Side-chain swaps in a minibinder against an HPr family phosphocarrier protein

Target, an HPr family phosphocarrier protein from Pseudomonadota: MDTLKYLRTTSIVNRRGLHARAAAKLASLASGFKVCITVSANGVSAPANSIMSLMLLAAGPGDVIQFEGKGAEAERVIPLLVALVESGFEEDHEGVNRHGCEYH

Starting minibinder: SLAALLRRQIARLDRLYDRVDHRSLRRLVRRARRVLEDVLYALGNREPFSPAEQRLMERMLSRDMDEFERDVRRRYREAVAAGEPPDDQ

Folding the sequences together gives this model.
Amino acid sequence: MDTLKYLRTTSIVNRRGLHARAAAKLASLASGFKVCITVSANGVSAPANSIMSLMLLAAGPGDVIQFEGKGAEAERVIPLLVALVESGFEEDHEGVNRHGCEYH
Amino acid sequence: SLAALLRRQIARLDRLYDRVDHRSLRRLVRRARRVLEDVLYALGNREPFSPAEQRLMERMLSRDMDEFERDVRRRYREAVAAGEPPDDQ
Repeated sequence: MDTLKYLRTTSIVNRRGLHARAAAKLASLASGFKVCITVSANGVSAPANSIMSLMLLAAGPGDVIQFEGKGAEAERVIPLLVALVESGFEEDHEGVNRHGCEYH
Repeated sequence: SLAALLRRQIARLDRLYDRVDHRSLRRLVRRARRVLEDVLYALGNREPFSPAEQRLMERMLSRDMDEFERDVRRRYREAVAAGEPPDDQ
């Protein structure tokens, strides 16, 4: 049975990027599901459930990141991971208001 | 504590660095060391990790470190078997 590849691309929006707390949140979310998701940035790939590997991506604000996985579980989970990234890893009000994170 | 774990794992990475006489693997180990240093730094900032976050990170980083060292040692064995040169440094 062939397994479909599911792929979504997004961008880091929070000021600190994929730093320790952000990586912990992403890895924690991914670990809640029985699926292997690969995260890619800056020409490097990491399993979504590894804090250390995610931080090794060194993804910063504006960096393009990609989620990839196979099967129906990946299709279900990847949108959740994308939503976490696009929410700025739920770092509400850390210098951000409704007009976006400070004009830089 | 998470800080104690991180310091122990940093020391572990320093020992691993010495044992893997291979330039690209040493570069990878040094990058992993910097990651753990960054987590240590984050613990000292004005927005520290919650106790629940710290417990989760302790579990995940312990697993991550075991897997990382196993992978580095495997790659080193393969590199030696393939005749790749040692680190000149």

All structures and binding outcomes here come from prediction rather than measurement.

1. The thing to know about V39T+D64I is that it greatly weakens the predicted interaction. In the reference, initially the starting design, Val39 packs against target Met55, while Asp64 hydrogen-bonds to target Ser50 and the backbone of target Ile51 and Met52. Isoleucine cannot make these bonds, and threonine adds polarity at a hydrophobic contact. The mutant has no reliable pose, and the reference stays.

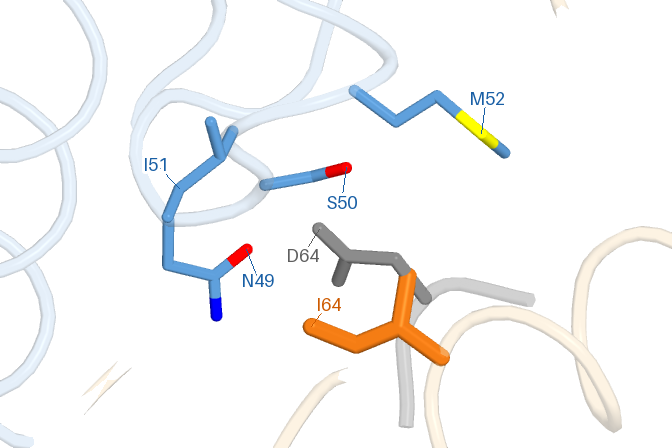
D64I laid onto the reference pose by target Ser50, Ile51 and Met52, with the old side chain gray, the new one orange and target residues blue. These views use one predicted model apiece and draw its polar contacts as dashes; a bond that most other predictions lack is treated as absent in the text.

2. Our calculations indicate that V39I+A42E favors complex formation. The larger Ile39 touches target Ala20 as well as Met55. Where Ala42 only grazed target Ala20, Glu42 packs against it and hydrogen-bonds to its backbone. Binder Arg46 meets target Arg16, which loses its salt bridge to binder Glu47. Longer reach plausibly helps at either swapped position, and both swaps enter the reference.

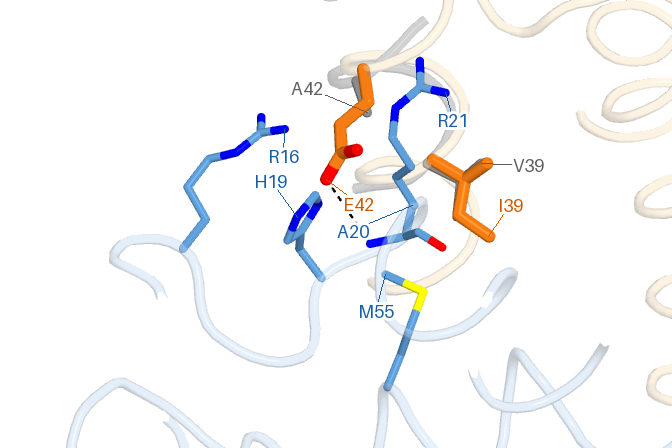
V39I and A42E with target Arg16, Ala20, Arg21 and Met55.

3. E42Y+M57I is predicted to be strongly unfavorable for binding. Tyr42 gives up the glutamate's hold on target Ala20 and only brushes target Arg16. Ile57 keeps the methionine's partners, target Ala24 and Ile51, so the lost carboxylate is the likelier cause.

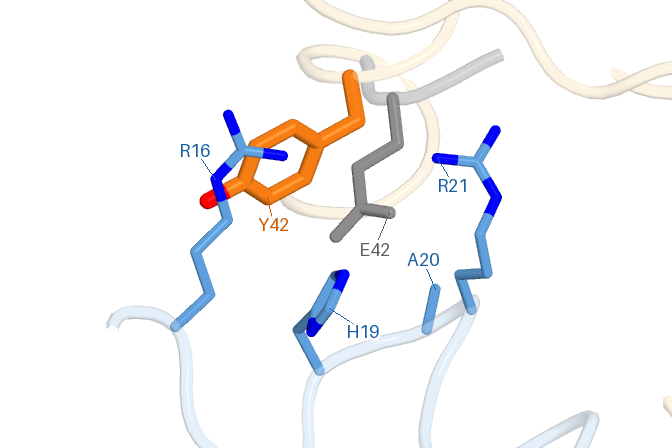
E42Y with target Arg16, His19, Ala20 and Arg21.

4. For P48V+L61W, modelled affinity declines steeply from the reference. Val48 preserves the backbone hydrogen bond to target Arg21, and Trp61 adds target Met52 to the leucine's contact with target Ile51. Binder Glu47 regains its salt bridge, but binder Val35 and Glu42 lose packing on target Met52 and Ala20, respectively. The indole may crowd the interface, or the loop may miss proline's rigidity.

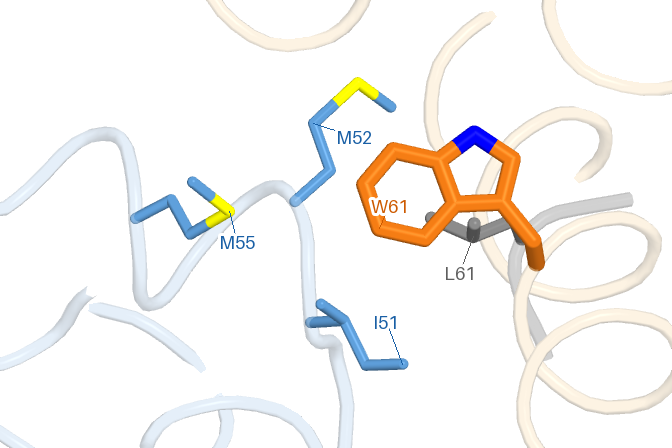
L61W with target Ile51, Met52 and Met55.

5. Predicted affinity for E42Y+E47L+F49W+F68Y goes down sharply. No dependable pose emerges. The swaps remove two acids near the target's arginines, enlarge the ring that rests on target Arg21, and add a hydroxyl to the ring against target Met52. Any of these could contribute.

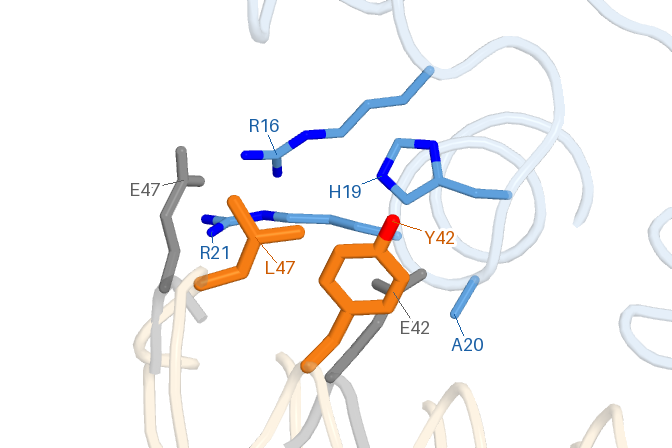
E42Y and E47L with target Arg16, Ala20 and Arg21.

6. A11P+N45Y strengthens the computed interaction. Neither position touches the target consistently, before or after, and binder Ile39 and Arg46 lose their packing on target Ala20 and Arg16, respectively. The contacts do not explain the gain. This mutant becomes the reference.

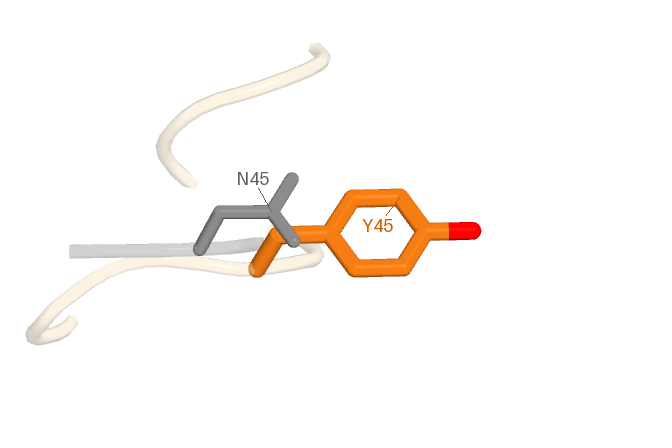
N45Y, with no target residue near enough to be drawn.

7. Calculations indicate that L36F+D64S strongly disfavors complex formation. Phe36 packs on target Met52, which leucine scarcely reached. Ser64 still bonds to the backbone of target Ile51, but loses the aspartate's bonds to target Ser50 and Met52, and neighboring binder Arg63 releases the backbone of target Asn49. A small hydroxyl appears to be an incomplete substitute for the carboxylate.

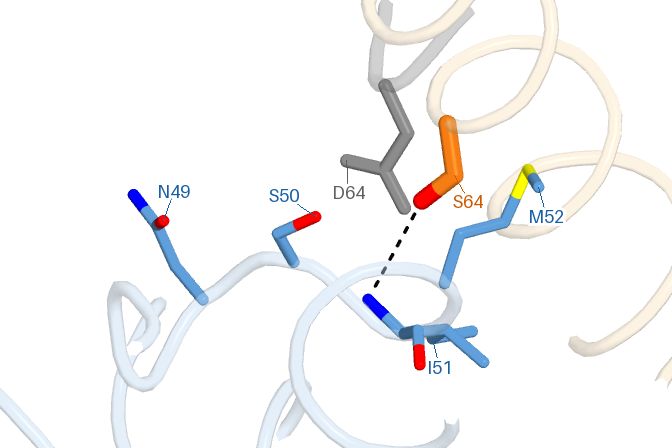
D64S with target Asn49, Ser50, Ile51 and Met52.

8. R31M+E42N+L56I+R63M is expected to be unfavorable for binding. The methionines cannot reproduce the hydrogen bonds from Arg31 and Arg63 to the backbone of target Leu56 and Asn49, respectively. Neutral Asn42 forfeits the salt bridge that Glu42 now makes with target Arg16, and Ile56 has little contact with target Ser28. The polar losses plausibly add up.

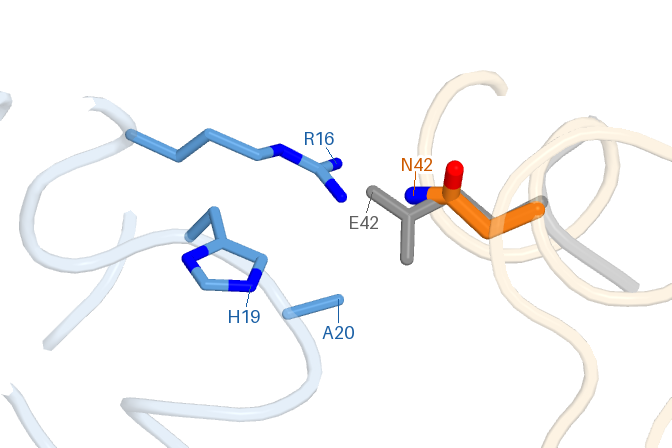
E42N with target Arg16, His19 and Ala20.

9. With A32L+I39L, computed affinity falls far below the reference. Leu32 reaches target Met52, which alanine only skimmed, while Leu39 trades target Met55 for Ala20. Binder Val35 loses target Met52 and Leu56, and binder Phe68 also loses target Met52. The new leucines seem to disturb a close fit despite being suitably hydrophobic.

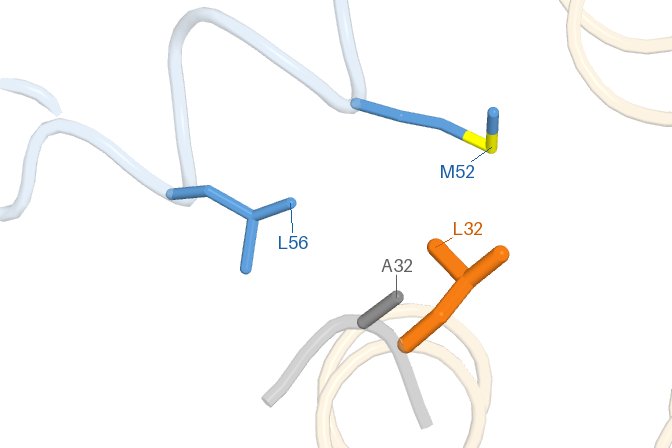
A32L with target Met52 and Leu56.

10. Predicted affinity for I39V+L61D drops steeply. The mutant finds no convincing pose. Valine at 39 already packed on target Met55 in the starting design, so suspicion falls on Asp61, which puts a charge where leucine covered target Ile51. Burying a carboxylate without a polar partner is generally costly.

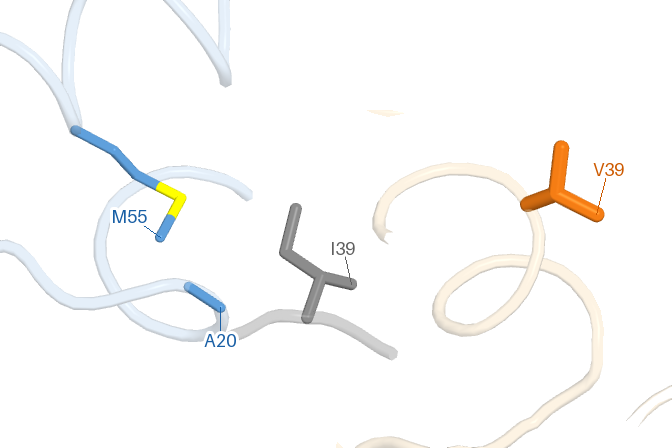
I39V laid onto the reference pose by target Ala20 and Met55.

11. R46W+E47K+L56N+D64L greatly weakens the modelled interaction. No pose can be assigned with confidence. Trp46 removes a positive charge near target Arg16, but Lys47 introduces one near target Arg21, and Asn56 replaces the leucine against target Ser28. Leu64 cannot supply the aspartate's hydrogen bonds, a likely liability, though it is not tested alone.

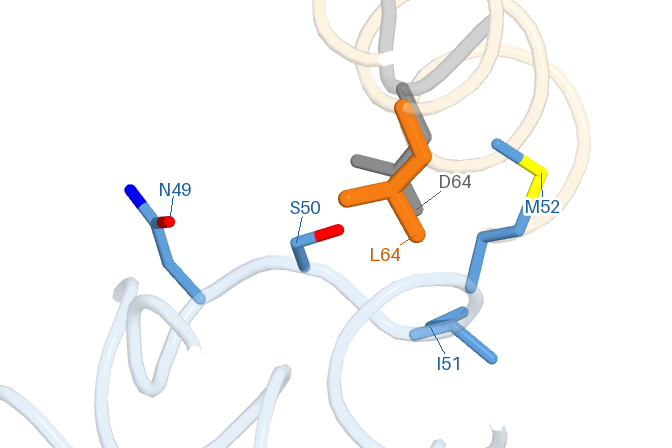
D64L laid onto the reference pose by target Ser50, Ile51 and Met52.

12. Our calculations indicate that A32V+L56Q+D64Y+F68M heavily disfavors the complex. The binder shifts: Tyr64 lies against target Leu56, while Gln56 leaves target Ser28 to bond with the backbone of target Asn49 and Ile51. Val32 makes little contact, Met68 loses the phenylalanine's packing, and binder Met60 leaves target Ala27 and Ile51. This suggests that Asp64 helps fix the binder's position.

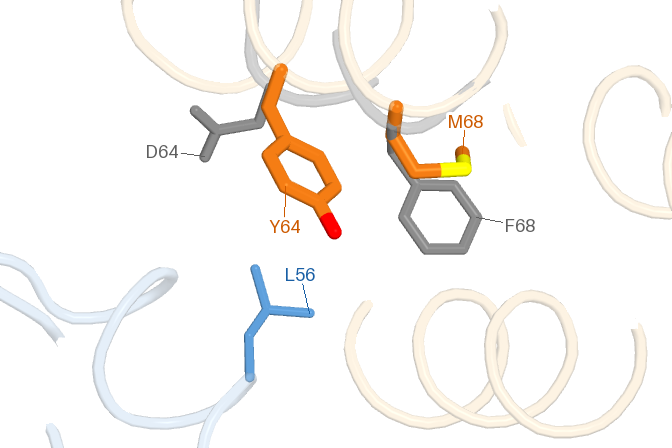
D64Y and F68M with target Leu56, the old binder laid onto the new pose.

13. E53R+L56A is predicted to be roughly neutral for binding. Position 53 has no steady target contact in either the reference or the mutant. Ala56 gives up the leucine's packing on target Ser28, while binder Leu43 picks up target Ala20 and Arg21. A large hydrophobic side chain at binder position 56 thus seems dispensable. The reference is unchanged.

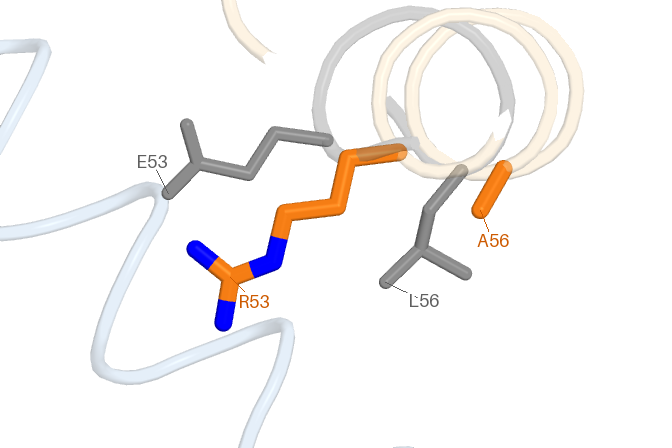
E53R and L56A, the old binder laid onto the new pose, with no target residue near enough to be drawn.

14. For R46Y+F68D, expected affinity declines greatly from the reference. The model settles on no clear pose. Tyr46 removes a like charge beside target Arg16, which should be harmless electrostatically. Asp68, however, replaces a ring packed on target Met52 and Leu56 with a small charged group, the more probable source of the damage.

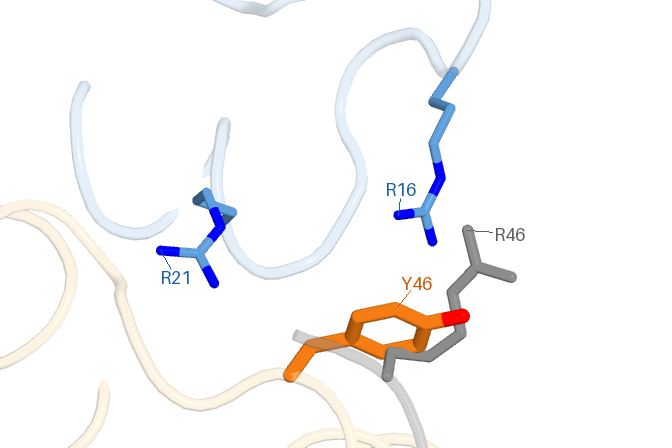
R46Y laid onto the reference pose by target Arg16 and Arg21.

15. Predicted affinity for A32F+V35L+L56M+F68W goes far down. Phe32 gains target Met52, but Leu35 loses it while keeping target Met55 and Leu56. Trp68 makes no lasting target contact, and Met56 simply inherits target Ser28. Extra bulk around target Met52 apparently displaces existing packing.

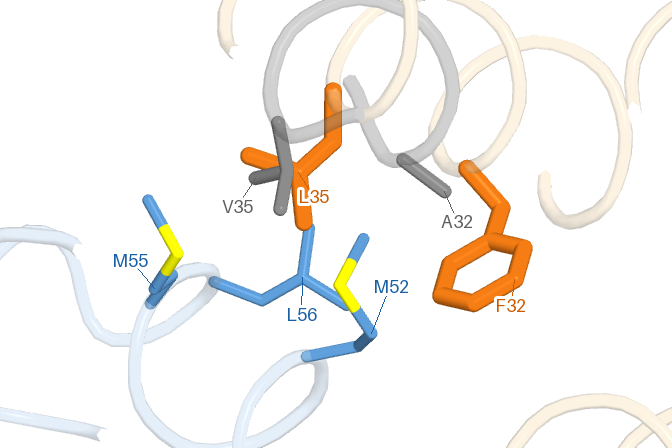
V35L and A32F with target Met52, Met55 and Leu56.

16. The thing to know about I39A+E42V is that it severely weakens the predicted interaction. Ala39 hardly reaches target Met55, and Val42 loses both the salt bridge to target Arg16 and the packing on target Ala20. Farther off, binder Asp64 loses its bond to target Ser50. Shortening these side chains may loosen the whole interface.

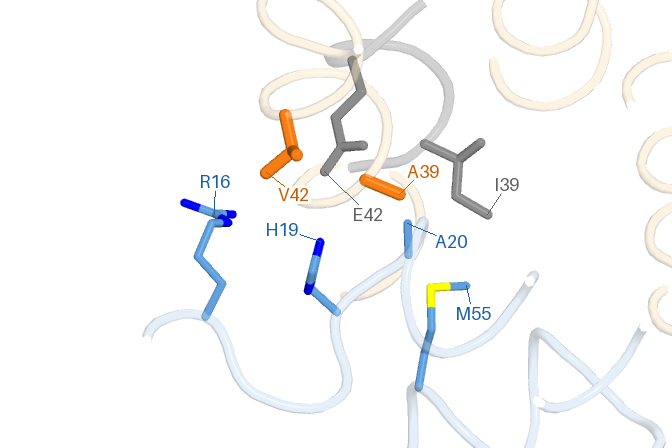
I39A and E42V with target Arg16, Ala20 and Met55.

17. Calculations indicate that R31W+V35I+E47Y+M57F strongly disfavors complex formation. Tyr47 adds packing on target Arg16, and Phe57 on target Ala20. Yet Trp31 lacks the arginine's bond to the backbone of target Leu56, Ile35 and binder Phe68 lose target Met52, and binder Leu61 loses target Ile51. The gains near the target's arginines evidently do not repay these losses.

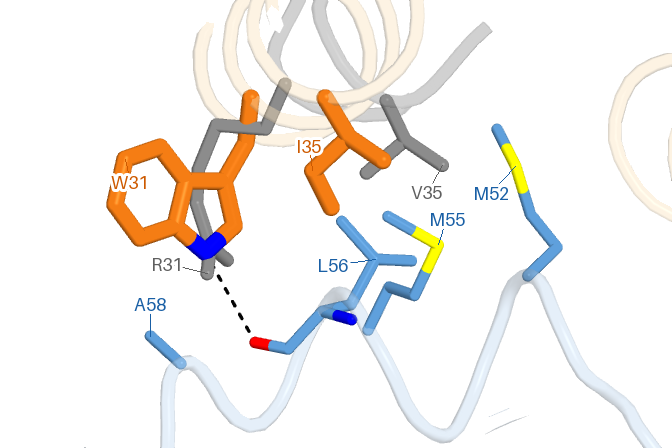
V35I and R31W with target Met52, Met55, Leu56 and Ala58.

18. E42D+D64I is predicted to be highly unfavorable for binding. The pose is unresolved. Asp42 keeps the charge that pairs with target Arg16 but shortens its reach, and Ile64 again removes the hydrogen bonds around target Ser50. Every mutant lacking Asp64 fares badly, so this result says little about Asp42 itself.

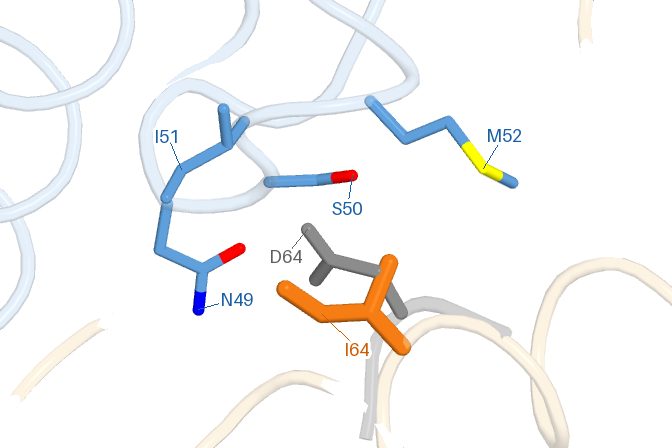
D64I laid onto the reference pose by target Asn49, Ser50, Ile51 and Met52.

19. With I10R+G44L+P51A+L56D, modelled affinity improves on the reference. Asp56 hydrogen-bonds to target Ser28, where leucine only packed, a sensible match for a hydroxyl. Binder Met60 also gains target Ser28, and binder Ile39 regains target Ala20. Positions 10, 44 and 51 make no steady target contact before or after, although replacing glycine and proline may steady their helices. No swap can be credited alone, and all four are kept.

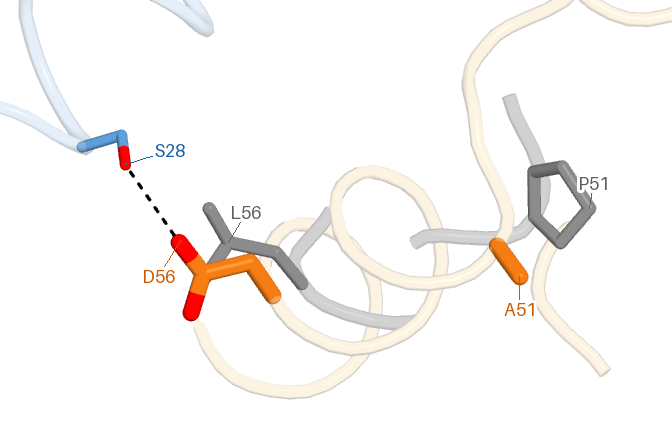
L56D and P51A with target Ser28.

The best design is mutant 19, which carries I10R+A11P+V39I+A42E+G44L+N45Y+P51A+L56D and is predicted to bind far better than the start, with a confidently modelled interface.

Final sequence: SLAALLRRQRPRLDRLYDRVDHRSLRRLVRRARRVLEDILYELLYREPFSAAEQRDMERMLSRDMDEFERDVRRRYREAVAAGEPPDDQ

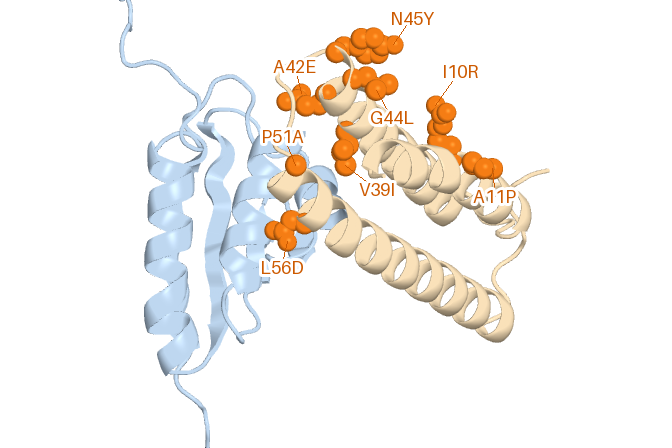
The whole final complex, with the target pale blue, the binder pale orange and side chains that differ from the start as orange spheres.

The predictions favor a close-fitting hydrophobic surface over target Ile51, Met52, Met55 and Leu56. The binder supplies it with Val35, Leu36 and Ile39 from its second helix, and Met57, Met60, Leu61, Met65 and Phe68 from its third, with Met57 and Met60 also covering target Ala24 and Ala27.

Around this core, the models favor specific polar partners. Binder Asp64 bonds to target Ser50 and the backbone just after it. Binder Glu42 pairs with target Arg16 and Arg21, the latter also held by binder Glu53, Phe49 and the backbone of binder residues 47 and 48. Binder Arg31 and Arg63 bond to the target backbone. Position 56 looks more tolerant, and in the best design an aspartate there meets target Ser28.

Since the swaps come in combination, each preference is an inference. The predictions argue against replacing Asp64 or Glu42, placing an acid at 61 or 68, trimming 39 to alanine, and adding bulk at 32, 35, 61 or 68, where new contacts, if any, come with the loss of established ones.